# A nanobody against a Micromonospora flavin reductase

The surface that this nanobody covers on a flavin reductase from Micromonospora has two parts. One is a loop near the start of the chain, set with leucine, proline, isoleucine and alanine. The other is a helix bearing a tryptophan, together with the stretch that follows it. Every structure described here is a computed model, and every outcome is predicted from those models rather than measured.

Target sequence, which may be one domain of the protein: MRRPHLPLRPLWICAACARPWPCGEARVDLVRRYADDPAGLAGHLAGLLREATTDLDWICPEPPDPATIRRRFLGWSERMRHG

Starting nanobody: EVQLVESGGGLVQPGGSLRLSCAASGRTENLLMMAWYRQAPGKGRELVAGILYKPITEYADSVKGRFTISRDNAKNTLYLQMNSLRPEDTAVYYCVAFAPFSDSDSGGGFTITGYWGQGTLVTVSS

A model of the two together, with the target as the first chain:
């Protein structure tokens, strides 16, 4: 059985390595999966951001501010687009 | 800010049982989830079982029906009851506690962080 680097909901940590998702391995996997479709990656991450925002609002008494969560899910993909 | 100390590991025969304990201290009031991970020799770390403070439990498929996670809130102690142990359960077992992380000063991106214990070895062998 493989140990995929997928989010453990509702905390949105990596089920394999326990780092905040998307972890380094998850980011690599996502870039590879969407190598020819950067708009698709952005859309996918935007959808996951909405789900994570809902989950974290539910589970955390004081969830992180929306800009921080947005940067976590989307900010790293902007660097990959430039690089 | 959270300290975790595991205990209860040891050598046990196949089919036997062990009960792991994890005592939590420090700033435990903000914990969202506690869990057990394990790492067998030469393998990556994997989730075994977790318990959220909204008392939802989760188990790896490989341990369902054999392991039971529980928590004693009065003692701030997490337990893992391991029954019907198999040689493939041999691993170092780690307790982890997940809490919100504030990044107001640094601008970092982490929102939940884990505090890890030192690990306790479980060996299942004849």
């Amino acid at each position: 059985m493989r140990r995929p680097h997928l989010p453990l909901r509702p905390l949105w940590i990596c089920a394999a390595c326990a780092r905040p998702w998307p972890c380094g391995e998850a980011r690599v996997d996502l870039v590879r999966r969407y190598a020819d479709d950067p708009a698709g990656l952005a859309g996918h991450l935007a959808g996951l951001l909405r789900e994570a925002t809902t989950d974290l609002d539910w589970i955390c008494p004081e969830p992180p501010d929306p800009a921080t969560i947005r940067r976590r899910f989307l900010g790293w993909s902007e660097r990959m687009r430039h690089g | 800010e959270v300290q975790l100390v595991e205990s209860g590991g040891g050598l046990v025969q196949p089919g036997g049982s062990l009960r792991l304990s994890c005592a939590a201290s420090g700033r435990t009031e903000n914990l969202l989830m506690m869990a057990w991970y394990r790492q067998a020799p030469g393998k990556g770390r994997e989730l075994v079982a977790g318990i959220l403070y909204k008392p939802i439990t989760e188990y790896a498929d490989s341990v369902k029906g054999r392991f039971t996670i529980s928590r004693d809130n009065a003692k701030n102690t997490l337990y893992l009851q391991m029954n019907s142990l198999r040689p493939e359960d041999t691993a170092v077992y780690y307790c982890v506690a997940f809490a919100p992380f504030s990044d107001s000063d640094s601008g970092g991106g982490f929102t939940i962080t884990g505090y890890w214990g030192q690990g306790t070895l479980v060996t299942v062998s004849s």

Residues are numbered sequentially along each chain, not by an antibody scheme. At the outset, the binder's Met33, Leu47, Leu52, Phe98, Ile112 and Trp116 lie against the target loop from Leu8 to Ala18, and its Tyr37 hydrogen bonds to that loop's backbone. Binder Lys54 and Ile56 meet target Trp58, while binder Leu32 touches target Cys60. Each trial is made from the best design so far, called the baseline, and its replacements are kept only if it ranks higher.

## Contacts with the target loop and Trp58

Trial 1 makes the replacements F98E and F110M in CDR3, and the design ranks lower. In the baseline, binder Phe98 rests on target Leu11, Ile13 and Ala18, while Phe110 has no steady partner. A carboxylate would probably be costly to bury among those nonpolar groups, although the variant gives no reliable pose in which to check.

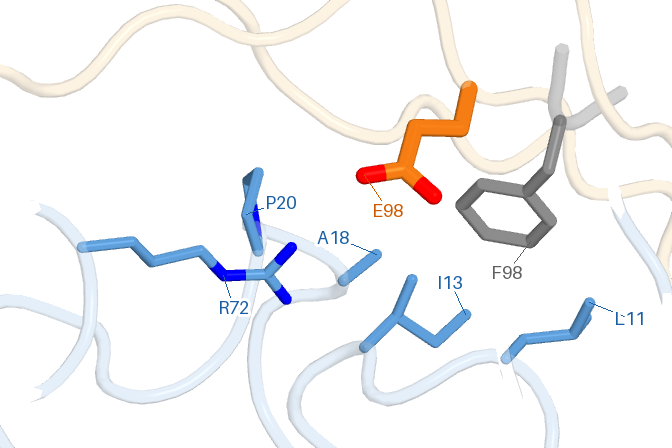
F98E beside target Leu11, Ile13 and Ala18, with the old side chain gray, the new one orange and the target's residues blue. These views use one predicted model apiece and draw its polar contacts as dashes; the text goes by what most predictions agree on, which may be fewer bonds.

Trial 2 combines M33Y, D103T and I112Y, and predicted binding is weaker. Binder Met33 in CDR1 and Ile112 in CDR3 converge on target Leu11, reaching target Leu8 and Ile13 respectively. Binder Asp103 makes no lasting contact. Two tyrosine rings may be too bulky for a site occupied by aliphatic chains, but their placement is uncertain.

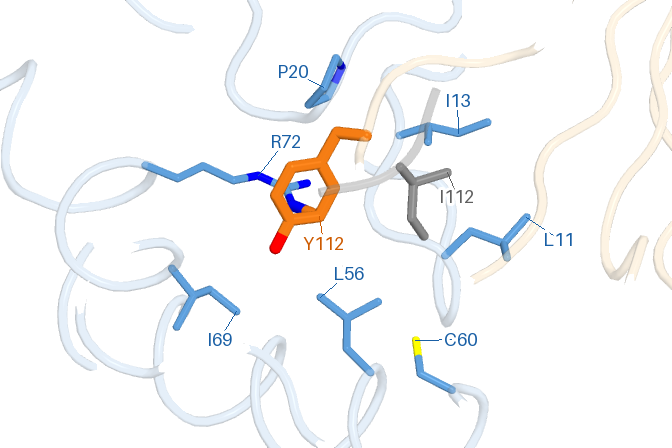
I112Y with target Leu11, Ile13 and Pro20.

With K54N and T111E, trial 3 gives a poorer predicted binder. Lys54 in CDR2 lies along target Trp58 and hydrogen bonds to its backbone, whereas binder Thr111 only grazes target Arg72. Asparagine may be too short to do both of lysine's jobs. The new complex is too poorly defined to confirm this.

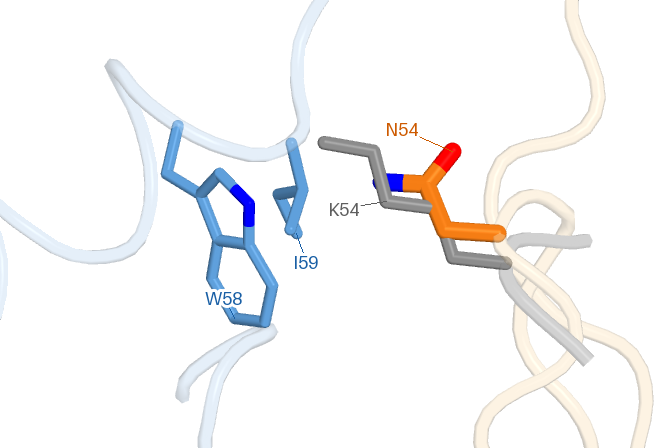
K54N next to target Trp58 and Ile59.

## CDR3 and the stretch beyond Cys60

In trial 4, T111D and I112L make the modelled interaction weaker. Aspartate might be expected to pair with the nearby target Arg72, and leucine only moves a branch in the side chain that touches target Leu11 and Ile13. No dependable pose emerges, and the old contacts do not explain the loss.

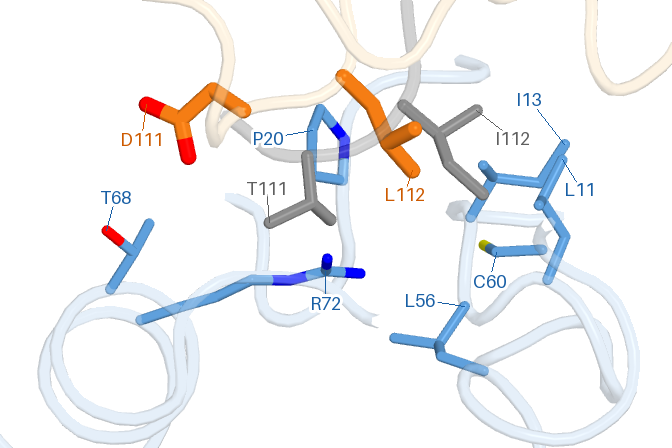
I112L and T111D near target Leu11, Ile13 and Arg72.

Trial 5 introduces S102R, G108R and F110L, and predicted binding is stronger. Binder positions 102 and 110 previously have no steady partner. Now Arg102 forms a salt bridge with target Glu62, and Leu110 settles against target Cys60 and Glu62. Binder position 108 stays peripheral, brushing target Asp65 in place of Thr68 and Arg71.

Elsewhere, binder Tyr37 adds a hydrogen bond to the backbone of target Cys14, Pro100 meets target Pro61, and Leu32 leaves target Cys60. The gain plausibly comes from CDR3 engaging this acidic stretch, though no single replacement can be credited. All three enter the baseline.

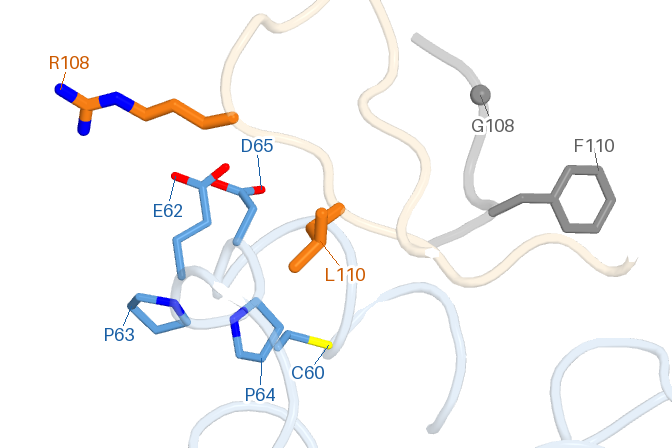
F110L and G108R by target Cys60, Glu62 and Asp65, with the old binder laid onto the new pose.

## Side chains around Leu11 and Ile59

Trial 6, carrying M33T and E58D, ranks far lower. Binder Met33 spans target Leu8 and Leu11, and binder Glu58 just reaches target Leu8 and Arg9. Both replacements shorten a side chain, and the variant cannot be placed with confidence. Threonine probably cannot follow the surface as the long, flexible methionine does.

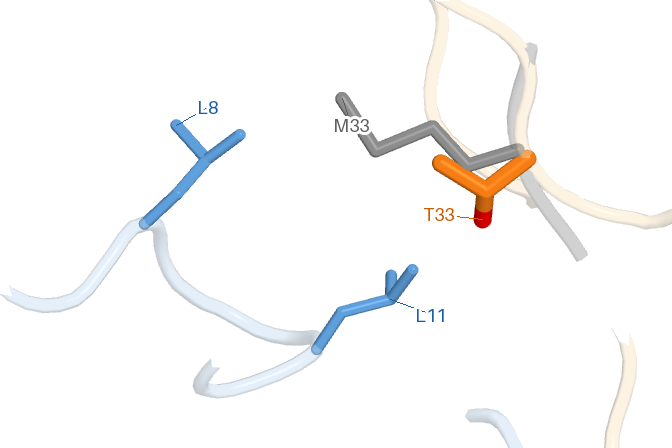
M33T with target Leu8 and Leu11, the variant laid onto the earlier design's pose.

Trial 7 pairs L32T with R102S, and the modelled interaction gets much weaker. The first replacement shrinks a CDR1 side chain that leans on target Ile59, and the second removes the charge that pairs with target Glu62. Either loss could matter, and there is no trustworthy pose to tell them apart.

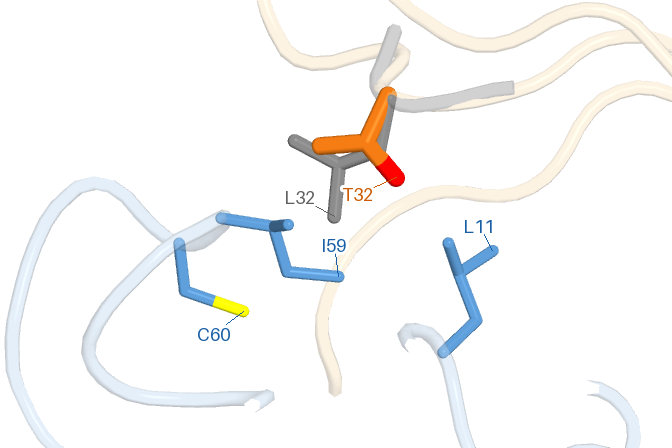
L32T among target Leu11, Ile59 and Cys60, the variant laid onto the earlier design's pose.

The replacements in trial 8 are I56V and F98V, and the result is a poorer predicted binder. Binder Val56 loses the contact that isoleucine makes with target Trp58. Binder Val98 keeps target Leu11 and Ile13 but no longer reaches Ala18, and binder Tyr37 loses its hydrogen bond to target Ala15. Some new packing by binder Leu32 and Lys54 apparently does not compensate.

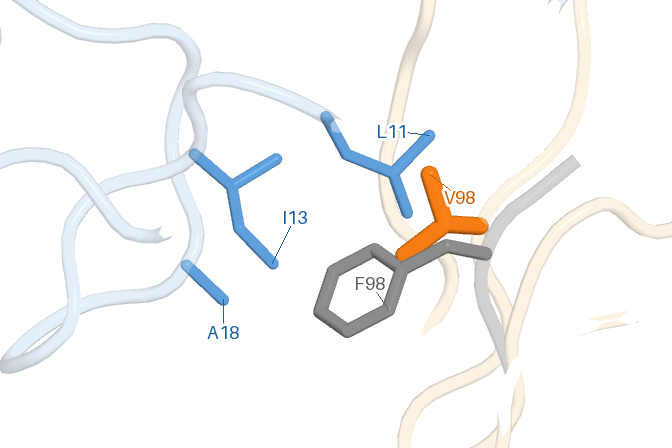
F98V facing target Leu11, Ile13 and Ala18.

In trial 9, M33F, E58A and T111E leave predicted binding far weaker. Of the three original residues, only Met33 is firmly engaged, on target Leu8 and Leu11. Phenylalanine is also nonpolar, so the trouble may lie in its rigid shape, though the model settles on no clear arrangement.

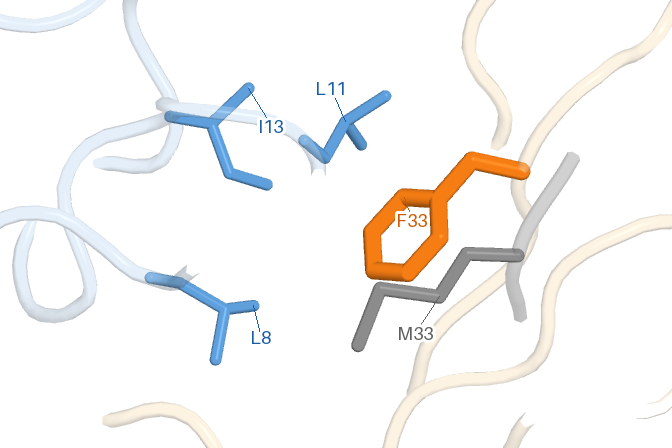
M33F beside target Leu8, Leu11 and Ile13.

Trial 10 makes F98R and L110F and ranks far lower, with no reliable pose. Arginine brings a charge to the patch of target Leu11, Ile13 and Ala18, which, given trial 1, seems to suit neither sign. Restoring binder Phe110 may also disturb the fit that leucine finds against target Cys60 and Glu62.

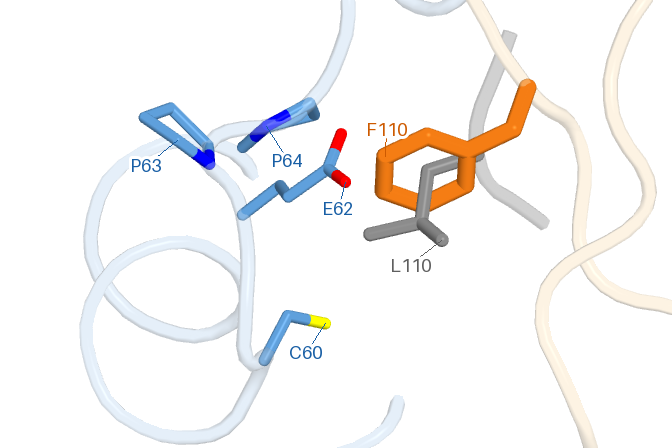
L110F with target Cys60, Glu62, Pro63 and Pro64.

Trial 11 brings together M33E, E58W and I112V, and the modelled interaction gets weaker. A charge replaces the methionine on target Leu8 and Leu11, a large ring replaces a marginal contact, and the isoleucine touching target Leu11 loses a carbon. Poorer cover of the nonpolar loop is a reasonable inference, but the new contacts are unresolved.

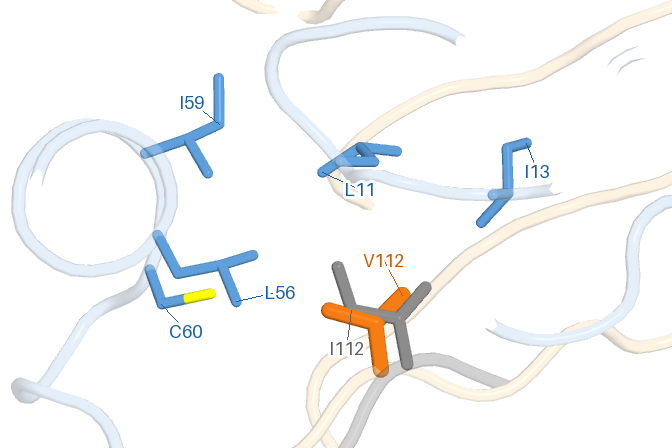
I112V near target Leu11, Ile13 and Ile59.

## The target backbone along CDR3 and CDR2

Trial 12 changes CDR3 with F98V, G109H, T111E and G114S, and predicted binding is far stronger. Where binder Gly109 only skims target Asp65 and Thr68, His109 lies along target Glu62, Pro63 and Pro64. It hydrogen bonds to the backbone of Glu62, and its own backbone pairs with that of Asp65. Two unengaged binder positions also find partners: Glu111 rests on target Pro20, and Ser114 touches target Ala18 and hydrogen bonds to its backbone.

Binder Val98 retains only target Ile13, so the new contacts seem to outweigh some lost packing. F98V and T111E each appear in earlier losing trials, a reminder that a group's outcome is not a verdict on each member. All four are carried forward.

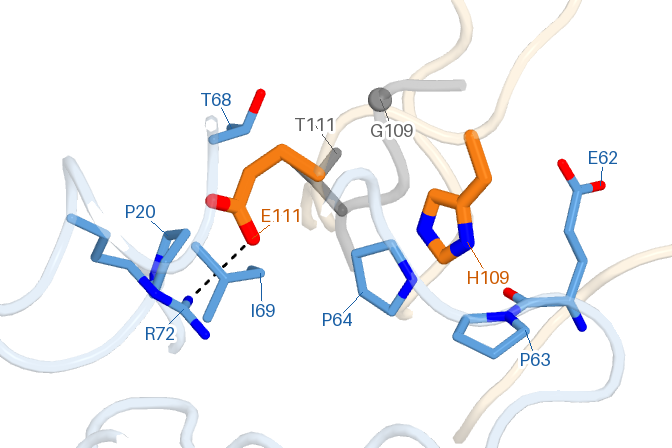
G109H and T111E with target Pro20, Glu62, Pro63 and Pro64.

With L52Q and I112L, trial 13 ranks higher. Binder Leu52 offers only nonpolar contact, to target Pro10, Leu11 and Ile59. Gln52 still touches Leu11, and its amide hydrogen bonds to the backbone of target Arg9 and Leu11. A polar group probably suits this spot because a loop, unlike the middle of a helix, often leaves backbone groups free. Binder Leu112 keeps target Ile13 and trades Pro20 for Leu11. Both replacements join the baseline.

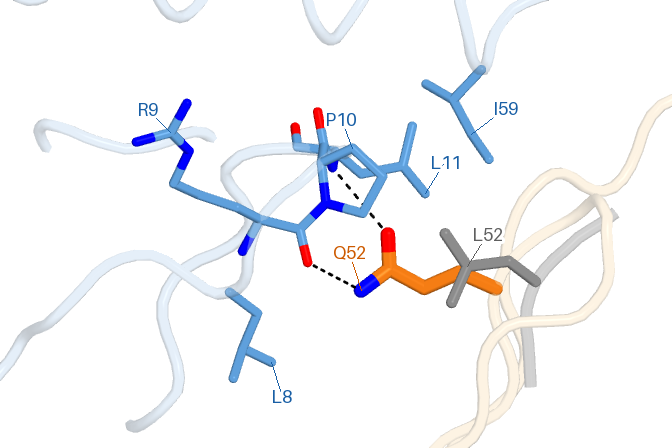
L52Q alongside target Arg9, Pro10 and Leu11.

Trial 14 applies Y53G, H109D, L112I and S114G, giving a much poorer predicted binder. The glycines remove binder Tyr53's packing against target Ile59 and Pro61, and Ser114's hydrogen bond to target Ala18. Aspartate replaces the histidine between target Glu62 and Asp65, where like charges may repel, and isoleucine reshapes the contact with target Leu11 and Ile13. The pose is uncertain, and these effects cannot be separated.

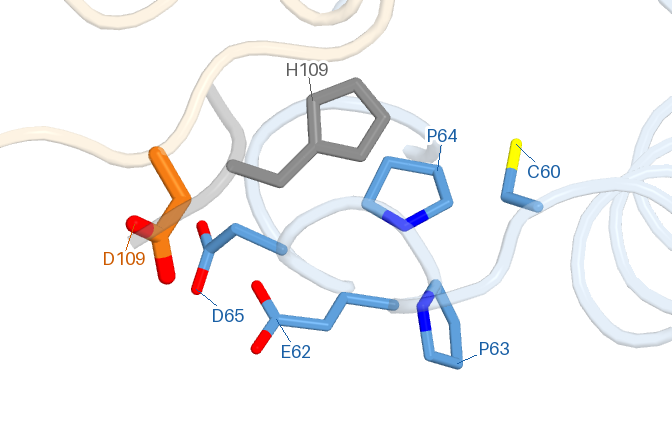
H109D near target Glu62, Pro64 and Asp65, the variant laid onto the earlier design's pose.

Trial 15 makes Y53R and E58A in CDR2, and the modelled interaction gets stronger. Binder Arg53 preserves tyrosine's contacts with target Ile59 and Pro61 and adds a hydrogen bond to the Ile59 backbone. A long chain tipped with hydrogen bond donors seems well suited to doing both. Binder Ala58, like the glutamate before it, hardly reaches target Leu8.

Elsewhere, binder Met33 regains target Leu8, His109 bonds to target Thr68 and Leu110 meets target Pro64, while Arg108 loses a salt bridge with target Asp65. This variant becomes the baseline.

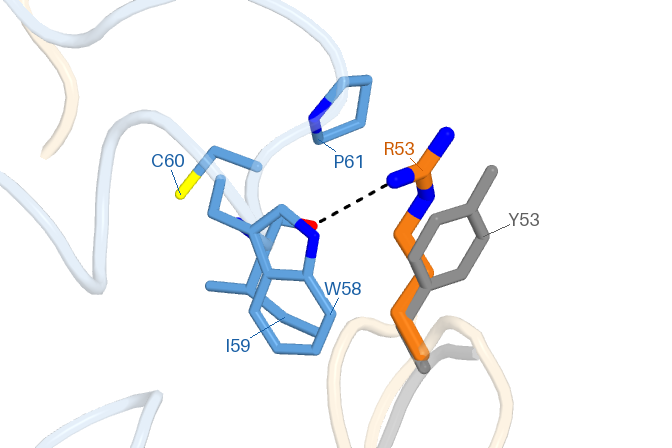
Y53R with target Trp58, Ile59, Cys60 and Pro61.

In trial 16, N30S, Q52L and H109D make predicted binding far weaker. Binder position 30 has no steady contact either way. Leu52 touches target Pro10 and Ile59 but cannot make glutamine's hydrogen bonds, and Asp109 loses the bond to target Thr68 without finding another partner. The pose shifts, and binder Met33, Gly44 and Leu47 lose contacts too, suggesting that one or both of the former polar residues at 52 and 109 help hold the binder in register.

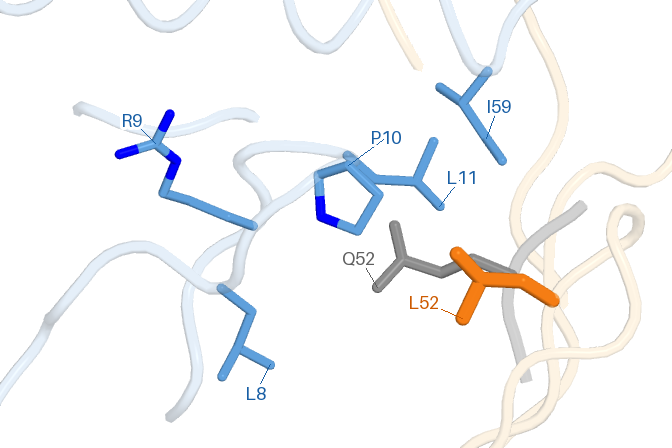
Q52L beside target Arg9, Pro10, Leu11 and Ile59.

## The interface as a whole

The best design is that of trial 15, which ranks far higher than the start and has a confidently predicted interface. It carries L52Q, Y53R, E58A, F98V, S102R, G108R, G109H, F110L, T111E, I112L and G114S.

Final sequence: EVQLVESGGGLVQPGGSLRLSCAASGRTENLLMMAWYRQAPGKGRELVAGIQRKPITAYADSVKGRFTISRDNAKNTLYLQMNSLRPEDTAVYYCVAVAPFRDSDSGRHLELTSYWGQGTLVTVSS

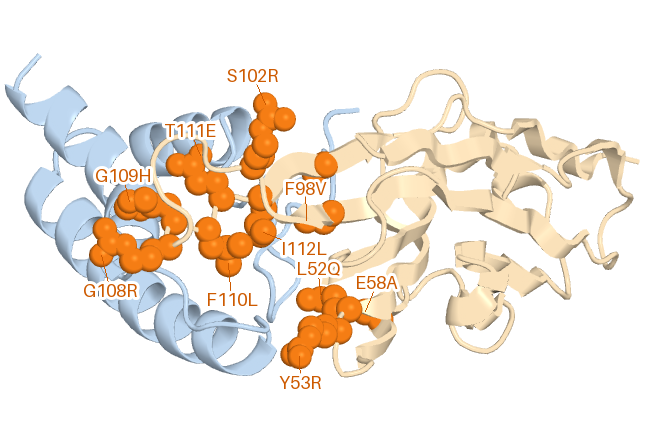
The whole final complex, with the target pale blue, the binder pale orange and the side chains that differ from the start as orange spheres.

The predictions favor a binder that covers target Leu8, Leu11 and Ile13 with nonpolar side chains: methionine at binder position 33 and an uncharged residue such as valine at 98. Leucines at 32 and 110 and isoleucine at 56 extend that cover to the target's prolines and Trp58. The framework contributes as well, with Tyr37, Leu47 and Trp116 on the target loop and Gly44 and Glu46 holding target Arg3.

Around this packing, the predictions favor side chains that hydrogen bond to the target's backbone, namely binder Gln52, Arg53, Lys54 and Ser114, along with His109 reaching target Thr68. They disfavor designs with a charge at 98, an aromatic, short or acidic residue at 33, or aspartate at 109 beside the target's acidic stretch. Because every trial changes several residues, each preference is an inference from the combinations tried.